The target was an ArnR1-like winged helix-turn-helix domain-containing protein from a Candidatus Woesearchaeota archaeon.

Target sequence: MKEAFKATILEFLLKKNCIGGAHTPLDRVKSCIELHSKQDKKEFEQALDELVKENWVISASKRTGKGTDTHLSLNPRTLNQISEYLRTH

Starting nanobody, numbered sequentially along the chain: QVQLVESGGGLVQAGGSLRLSCAASGRTESFVYMGWFRQAPGKEREFVAVVAVRGTNTDYAHSVKGRFTISRDNAKNTVYLQMNSLKPEDTAVYYCAVLSRLRNGRYGMYWGQGTQVTVSS

Backbone model:
């Protein structure tokens, strides 16, 4: 369910202290959140897209020798909205 | 159980400085971030600054970056906001905030009562 993945992504970033300039690779987030089905992977991507569009999560691309590597962090500007969401989900 | 007590607000002329303090008690081992928000009359509460309880990560609203500095005293569970080069636009009630892990495993934010900062031109 998309709403469950939104909460899971936010909690992962909180636990890893990924806020503002402190970020973590998207692949690490995906590997720690066990995505077993194509439907789970689709719902995860939708959840992440919503978090980025809402400005709750900052998505940054880093260039590597093998292409781009996406990194995620929490947006401190929206901590109040994030905390209200996580209190109920 | 969690209590946040702000102090240090007041009236100051533009260009002046103030230092806000927030002493925290209760379940302090569960704190993840401590920070400051502010609310001017007729506006929504807005982010000012945050510091991670573990480590040294800080971040600031663009409007205060370079003028305000957030810091912590870990031994006292106290967060500070040093406000320099104050402008009339900084006039607001300043709230201490703590993002904490709750007993049910979810996360939530605790708020202080606020302290008034008034910057006269």
């Amino acid at each position: 369910m998309k709403e469950a993945f939104k909460a899971t992504i936010l909690e992962f970033l909180l636990k890893k202290n990924c806020i503002g300039g402190a970020h973590t690779p998207l692949d690490r987030v995906k590997s720690c959140i066990e995505l077993h089905s194509k439907q789970d992977k689709k719902e995860f991507e939708q959840a992440l897209d919503e978090l980025v569009k809402e400005n709750w999560v900052i998505s940054a691309s880093k260039r590597t020798g093998k292409g781009t590597d996406t990194h995620l962090s929490l947006n401190p500007r929206t901590l109040n909205q994030i905390s209200e969401y996580l209190r109920t989900h | 159980q969690v209590q946040l007590v702000e102090s240090g607000g007041g009236l100051v002329q533009a260009g002046g400085s103030l230092r806000l303090s927030c002493a925290a008690s209760g379940r302090t081992e569960s704190f993840v971030y401590m920070g400051w928000f502010r609310q001017a009359p007729g506006k929504e509460r807005e982010f000012v600054a945050v510091v991670a309880v573990r480590g040294t990560n800080t971040d600031y609203a663009h409007s205060v970056k370079g003028r305000f500095t957030i810091s912590r005293d870990n031994a006292k569970n106290t967060v500070y906001l040093q406000m320099n080069s104050l402008k009339p636009e900084d006039t607001a009630v300043y709230y201490c905030a703590v993002l904490s892990r709750l007993r049910n495993g979810r996360y939530g934010m605790y708020w202080g009562q606020g302290t008034q900062v008034t910057v006269s031109s």

All structures and effects on binding described here were predicted by a computational model rather than measured.

## Candidate 1: Y33T

Y33T, in CDR1 of the starting nanobody, sent computed binding sharply down. Tyrosine had rested against target L14 and I19, and with threonine the model found no reliable binding arrangement. A short, polar side chain probably could not cover this hydrophobic patch as the ring had.

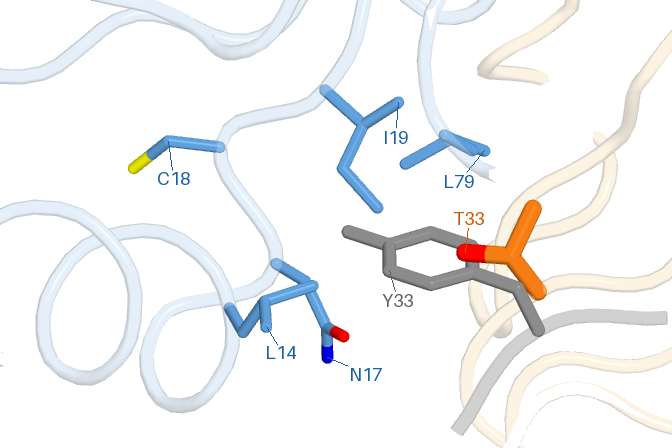
Y33T near target L14 and I19, with the old side chain in gray, the new one in orange and target residues in blue. These views use one predicted model apiece and draw its polar contacts as dashes; the description keeps to bonds found in a majority of the models.

## Candidate 2: Y33V and V50Y

Pairing Y33V with V50Y in CDR2 also brought computed binding far down. Valine removed the ring from target L14 and I19, while tyrosine added bulk where V50 had only grazed target I19, P76 and L79. The resulting complex was uncertain, and either substitution could have been responsible.

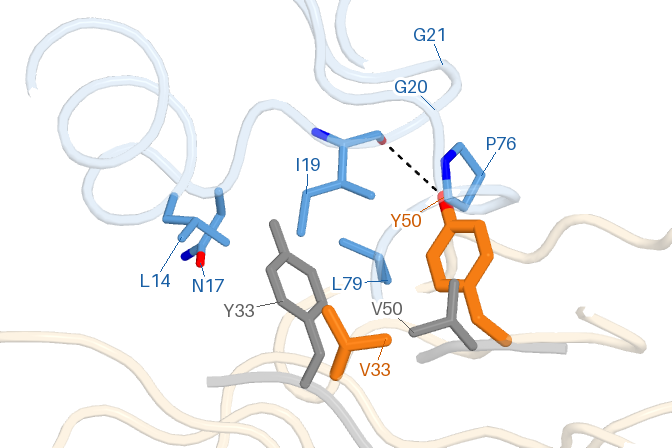
Y33V and V50Y with target L14, I19, P76 and L79.

## Candidate 3: Y33R

With Y33R, computed binding dropped steeply. No dependable placement emerged. Arginine is long but flexible and charged, so it was presumably a poor substitute for a flat ring against target L14 and I19.

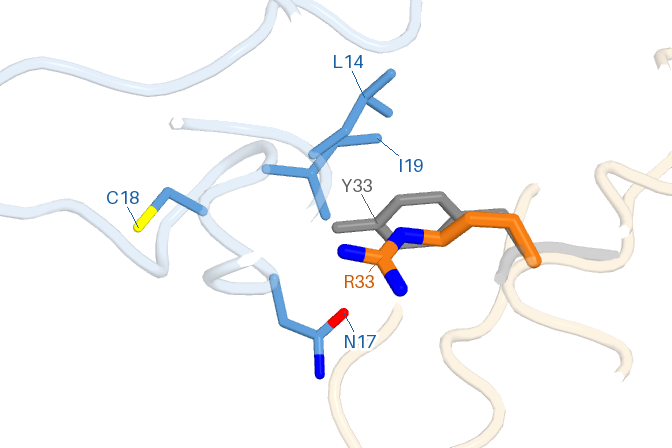
Y33R laid onto the parent's pose, near target L14 and I19.

## Candidate 4: Y107T

Y107T in CDR3 lowered computed binding. Tyrosine had packed against target E11, L14 and L86, and its backbone had hydrogen-bonded to that of target R87. Threonine kept both leucine contacts and hydrogen-bonded to E11, but lost the backbone link.

Binder R106 also traded its bond to the R87 backbone for one to that of target H89, and binder N57 gained one to the target I19 backbone. The new bonds apparently could not make up for the missing ring and the loosened hold on R87.

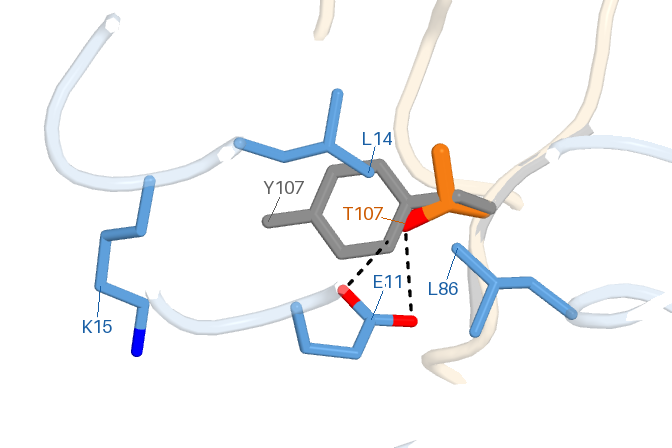
Y107T with target E11, L14 and L86.

## Candidate 5: Y33P and R106G

Computed binding fell heavily when Y33P was combined with R106G in CDR3. Proline removed the CDR1 ring, and glycine removed a side chain that had lain against target R87 and H89. Both also change backbone flexibility, and the unresolved complex left their effects inseparable.

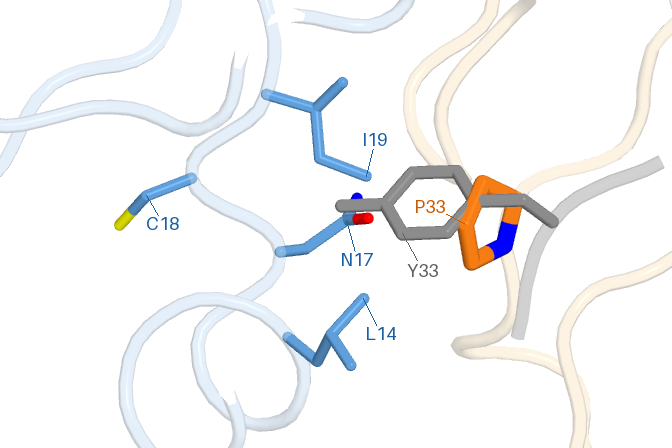
Y33P near target L14 and I19.

## Candidate 6: M109W

The CDR3 substitution M109W drove computed binding far down. Methionine had fitted against L79 and S83 on a target helix. Tryptophan gave no trustworthy pose, perhaps because its rigid double ring was too bulky there.

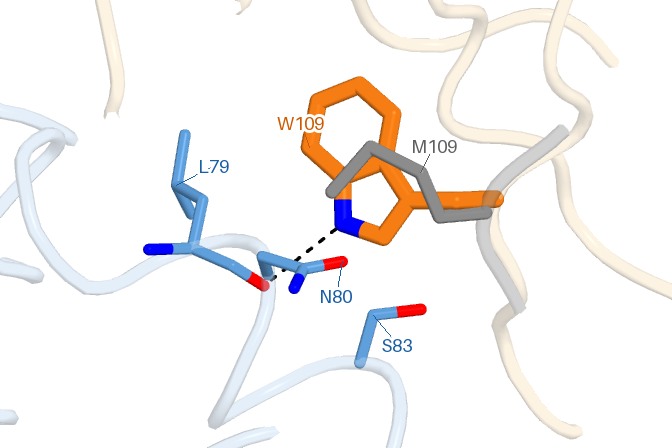
M109W beside target L79, N80 and S83.

## Candidate 7: M109L

Computed binding also went down with M109L, though less severely. Leucine touched target N80 instead of L79 and S83, while binder N57 picked up target A22. Hydrophobicity alone seemed insufficient, as a branched side chain may not reach where slender methionine does.

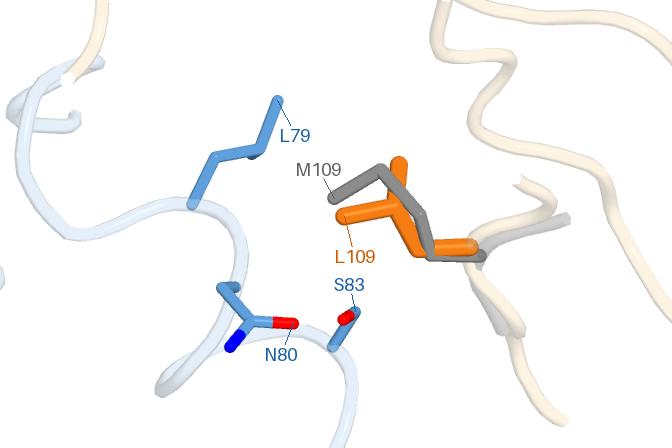
M109L with target L79, N80 and S83.

## Candidate 8: V32I and Y107L

Together, V32I in CDR1 and Y107L reduced computed binding. V32 had only brushed target L14 and N17, whereas Y107 had packed against target E11, L14 and L86. Losing the ring was the likelier cause, but the model could not place this candidate with confidence.

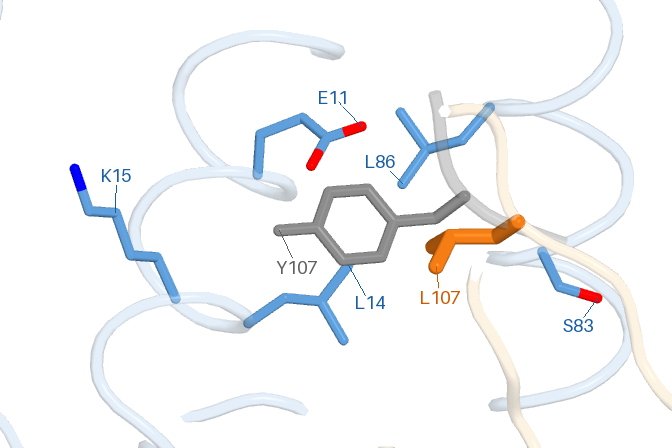
Y107L near target E11, L14 and L86.

## Candidate 9: G108N

G108N in CDR3 left computed binding about level. Glycine had scarcely met target S83. Asparagine packed against target R87, but binder Y107 lost its backbone hydrogen bond to that residue, so gain and loss may have canceled. The starting nanobody remained the parent.

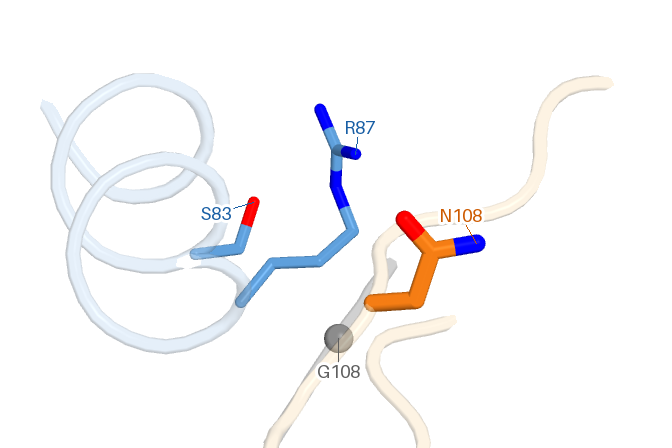
G108N with target S83 and R87.

## Candidate 10: Y107F and G108F

A large fall in computed binding followed Y107F with G108F. The first removed only a hydroxyl from the ring beside target E11, while the second put a whole ring near target S83. Crowding or the loss of glycine's flexibility was plausible, but no reliable structure distinguished these from a need for the hydroxyl.

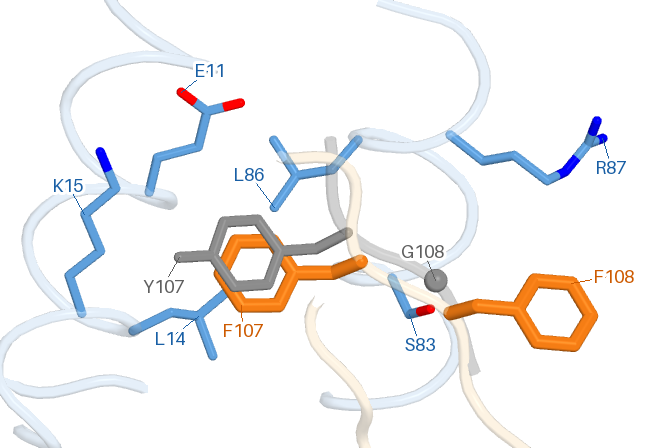
Y107F and G108F near target E11, L14, S83, L86 and R87.

## Candidate 11: M109A

M109A took computed binding down. The pose became uncertain, and a lone methyl group probably could not span target L79 and S83. Larger, branched and smaller replacements had now all fared worse than methionine.

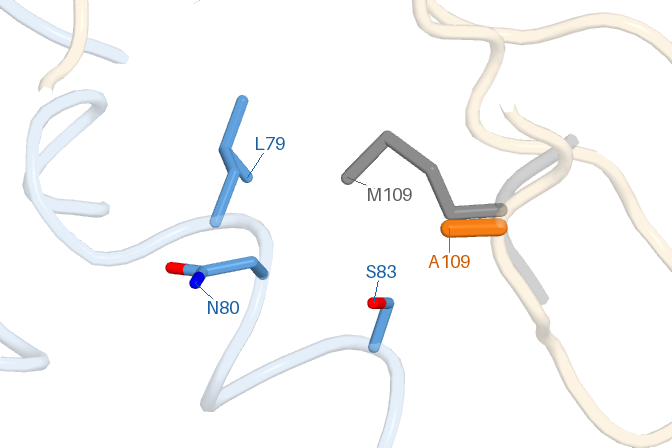
M109A beside target L79, N80 and S83.

## Candidate 12: L99V

Computed binding went up with L99V in CDR3. Leucine had touched target L14, while the shorter valine touched target L79. Three other binder residues gained packing: V32 against target L14, V50 against I19 and N57 against A22. Trimming one side chain seemingly let the surrounding loops settle closer. This candidate became the parent.

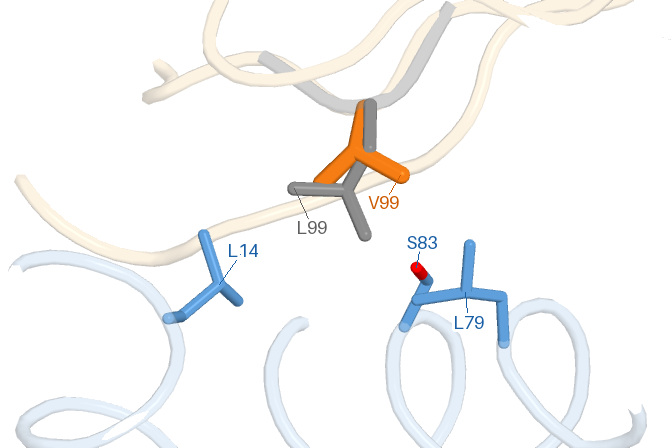
L99V with target L14, L79 and S83.

## Candidate 13: R106K and G108R

On the new parent, R106K with G108R pushed computed binding sharply down. R106 had hydrogen-bonded to the backbones of target R87 and T88 and packed against R87 and H89. Lysine retained only the R87 packing, and the new arginine also leaned on R87.

In CDR1, V32 lost its contact with target L14, and Y33 lost a hydrogen bond to that residue's backbone. Weaker anchoring or added positive charge beside R87 could have contributed, but neither substitution was tested alone.

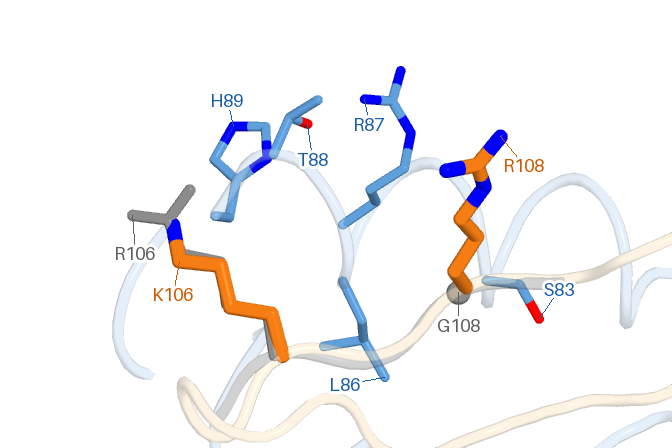
R106K and G108R with target R87, T88 and H89.

## Candidate 14: N57P

N57P in CDR2 raised computed binding. Asparagine had hydrogen-bonded to the backbone of target N17 and touched target A22, and proline kept only the A22 contact. The contacts did not explain the gain, although proline may have stiffened the loop in a suitable shape. The parent now carried L99V and N57P.

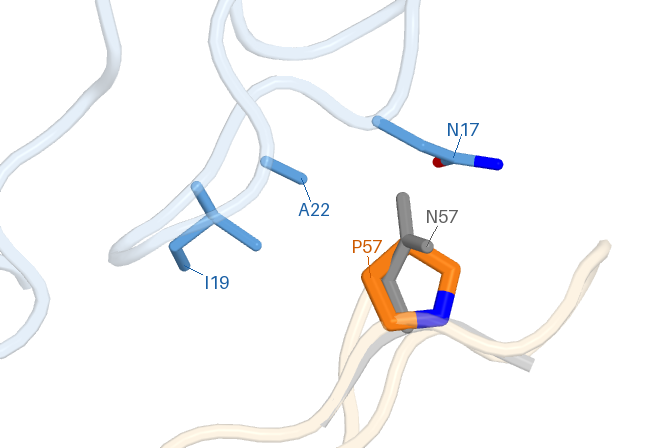
N57P with target N17, I19 and A22.

## Candidate 15: Y33S and Y107M

Combining Y33S with Y107M sent computed binding far down. Y33 had covered target L14, N17 and I19, while Y107 had packed against target E11, L14, K15 and L86. No credible pose survived the removal of both rings, consistent with the earlier losses at each position.

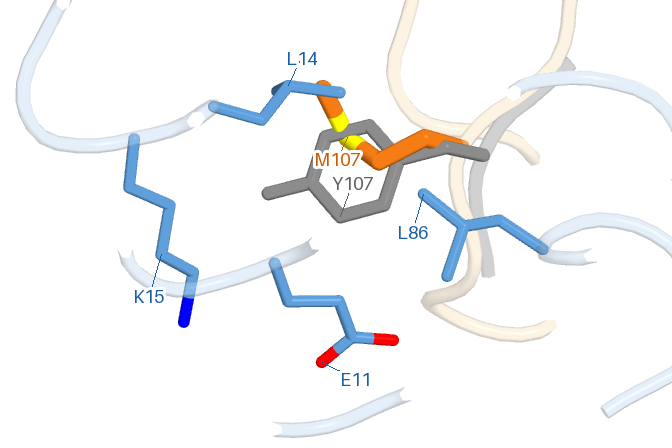
Y107M laid onto the parent's pose, near target E11, L14, K15 and L86.

## Candidate 16: R54Y and D59A

Two CDR2 substitutions, R54Y and D59A, cut computed binding steeply. The R54 backbone had hydrogen-bonded to target N17, and D59 had sat against target G20 and P76. Alanine may have left a gap, or tyrosine may have disturbed the loop, but the prediction was too uncertain to say.

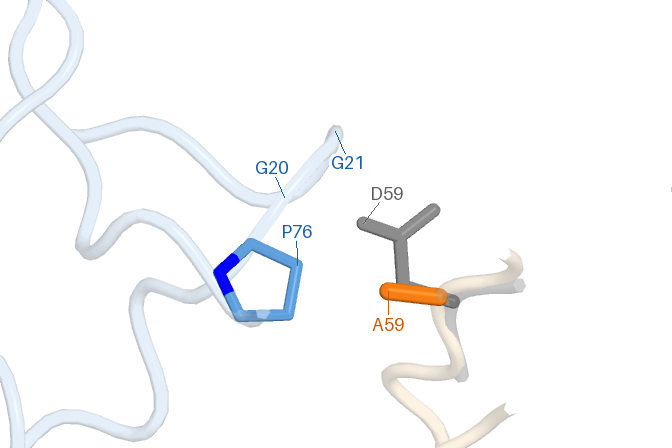
D59A near target G20, G21 and P76.

## Candidate 17: Y33F and G55A

With Y33F and the CDR2 substitution G55A, computed binding went up. Phenylalanine gave up tyrosine's packing and hydrogen bond with target L14, kept N17 and I19, and reached target L74. Alanine packed against N17, which glycine had hardly touched, while binder R54 lost its backbone bond to N17.

Better nonpolar packing may have outweighed the two lost hydrogen bonds, though neither substitution could be credited alone. Both were carried into the parent.

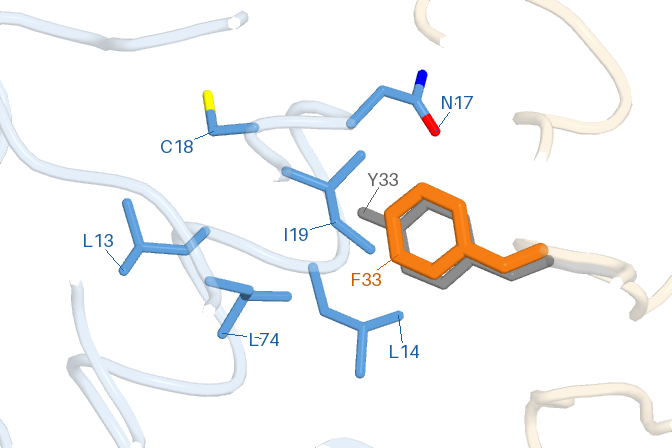
Y33F with target L14, N17, I19 and L74.

## Candidate 18: V32I

V32I alone left computed binding essentially unchanged. Isoleucine touched target L14 just as valine had, so its extra carbon apparently added little, and the parent was kept. This pointed toward Y107L as the cause of the fall in candidate 8, although that candidate had a different parent.

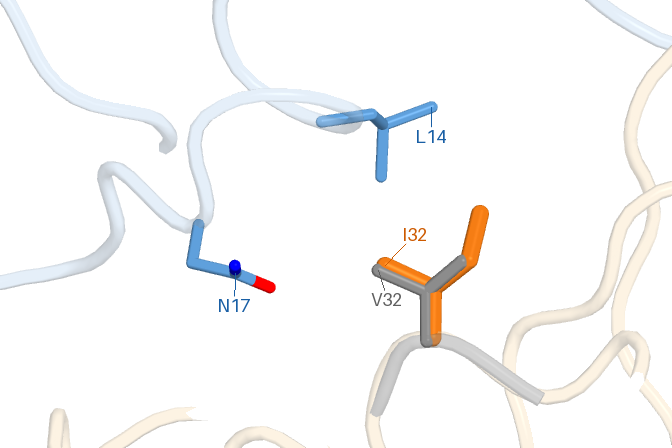
V32I with target L14 and N17.

## What the predictions favor

Candidate 17 was the best overall, carrying Y33F, G55A, N57P and L99V. Its computed binding was far above that of the starting nanobody, and its interface was modeled with confidence.

Final sequence: QVQLVESGGGLVQAGGSLRLSCAASGRTESFVFMGWFRQAPGKEREFVAVVAVRATPTDYAHSVKGRFTISRDNAKNTVYLQMNSLKPEDTAVYYCAVVSRLRNGRYGMYWGQGTQVTVSS

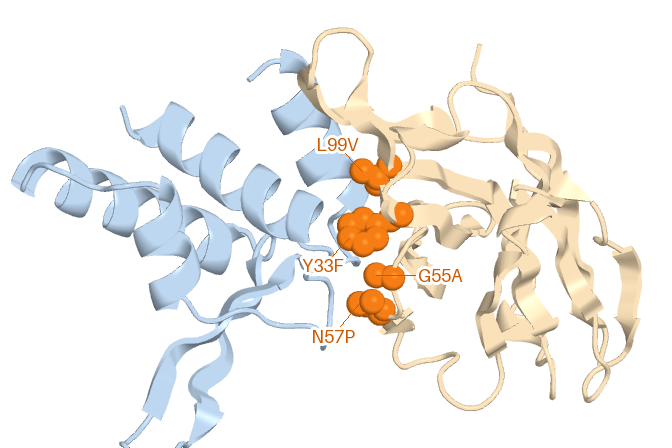
The final complex, with the target in pale blue, the binder in pale orange and side chains that differ from the start as orange spheres.

The predictions favor two aromatic anchors. Binder position 33 suits a ring against target N17 and I19, with phenylalanine also reaching L74. Position 107 suits tyrosine against target E11, L14, K15 and L86, with its backbone bonded to R87. Nearby, the model prefers flexible methionine at 109 along target L79, N80 and S83, and arginine at 106, changed only in pairs, lies against target R87, T88 and H89.

Around these anchors, the predictions favor compact nonpolar side chains: valine at 99 against target L79, proline at 57 against A22 and, alongside F33, alanine at 55 against N17. Position 32 accepts valine or isoleucine against target L14. Binder V50 on target I19, D59 on G20 and P76, and the untested framework residues F47 on P76 and R77 and W111 on N80 round out the site.

The predictions argue against removing either ring or replacing M109 and, less firmly because those substitutions came in pairs, against bulky residues at 50 or 108. Close packing appears to matter more to this target than extra hydrogen bonds.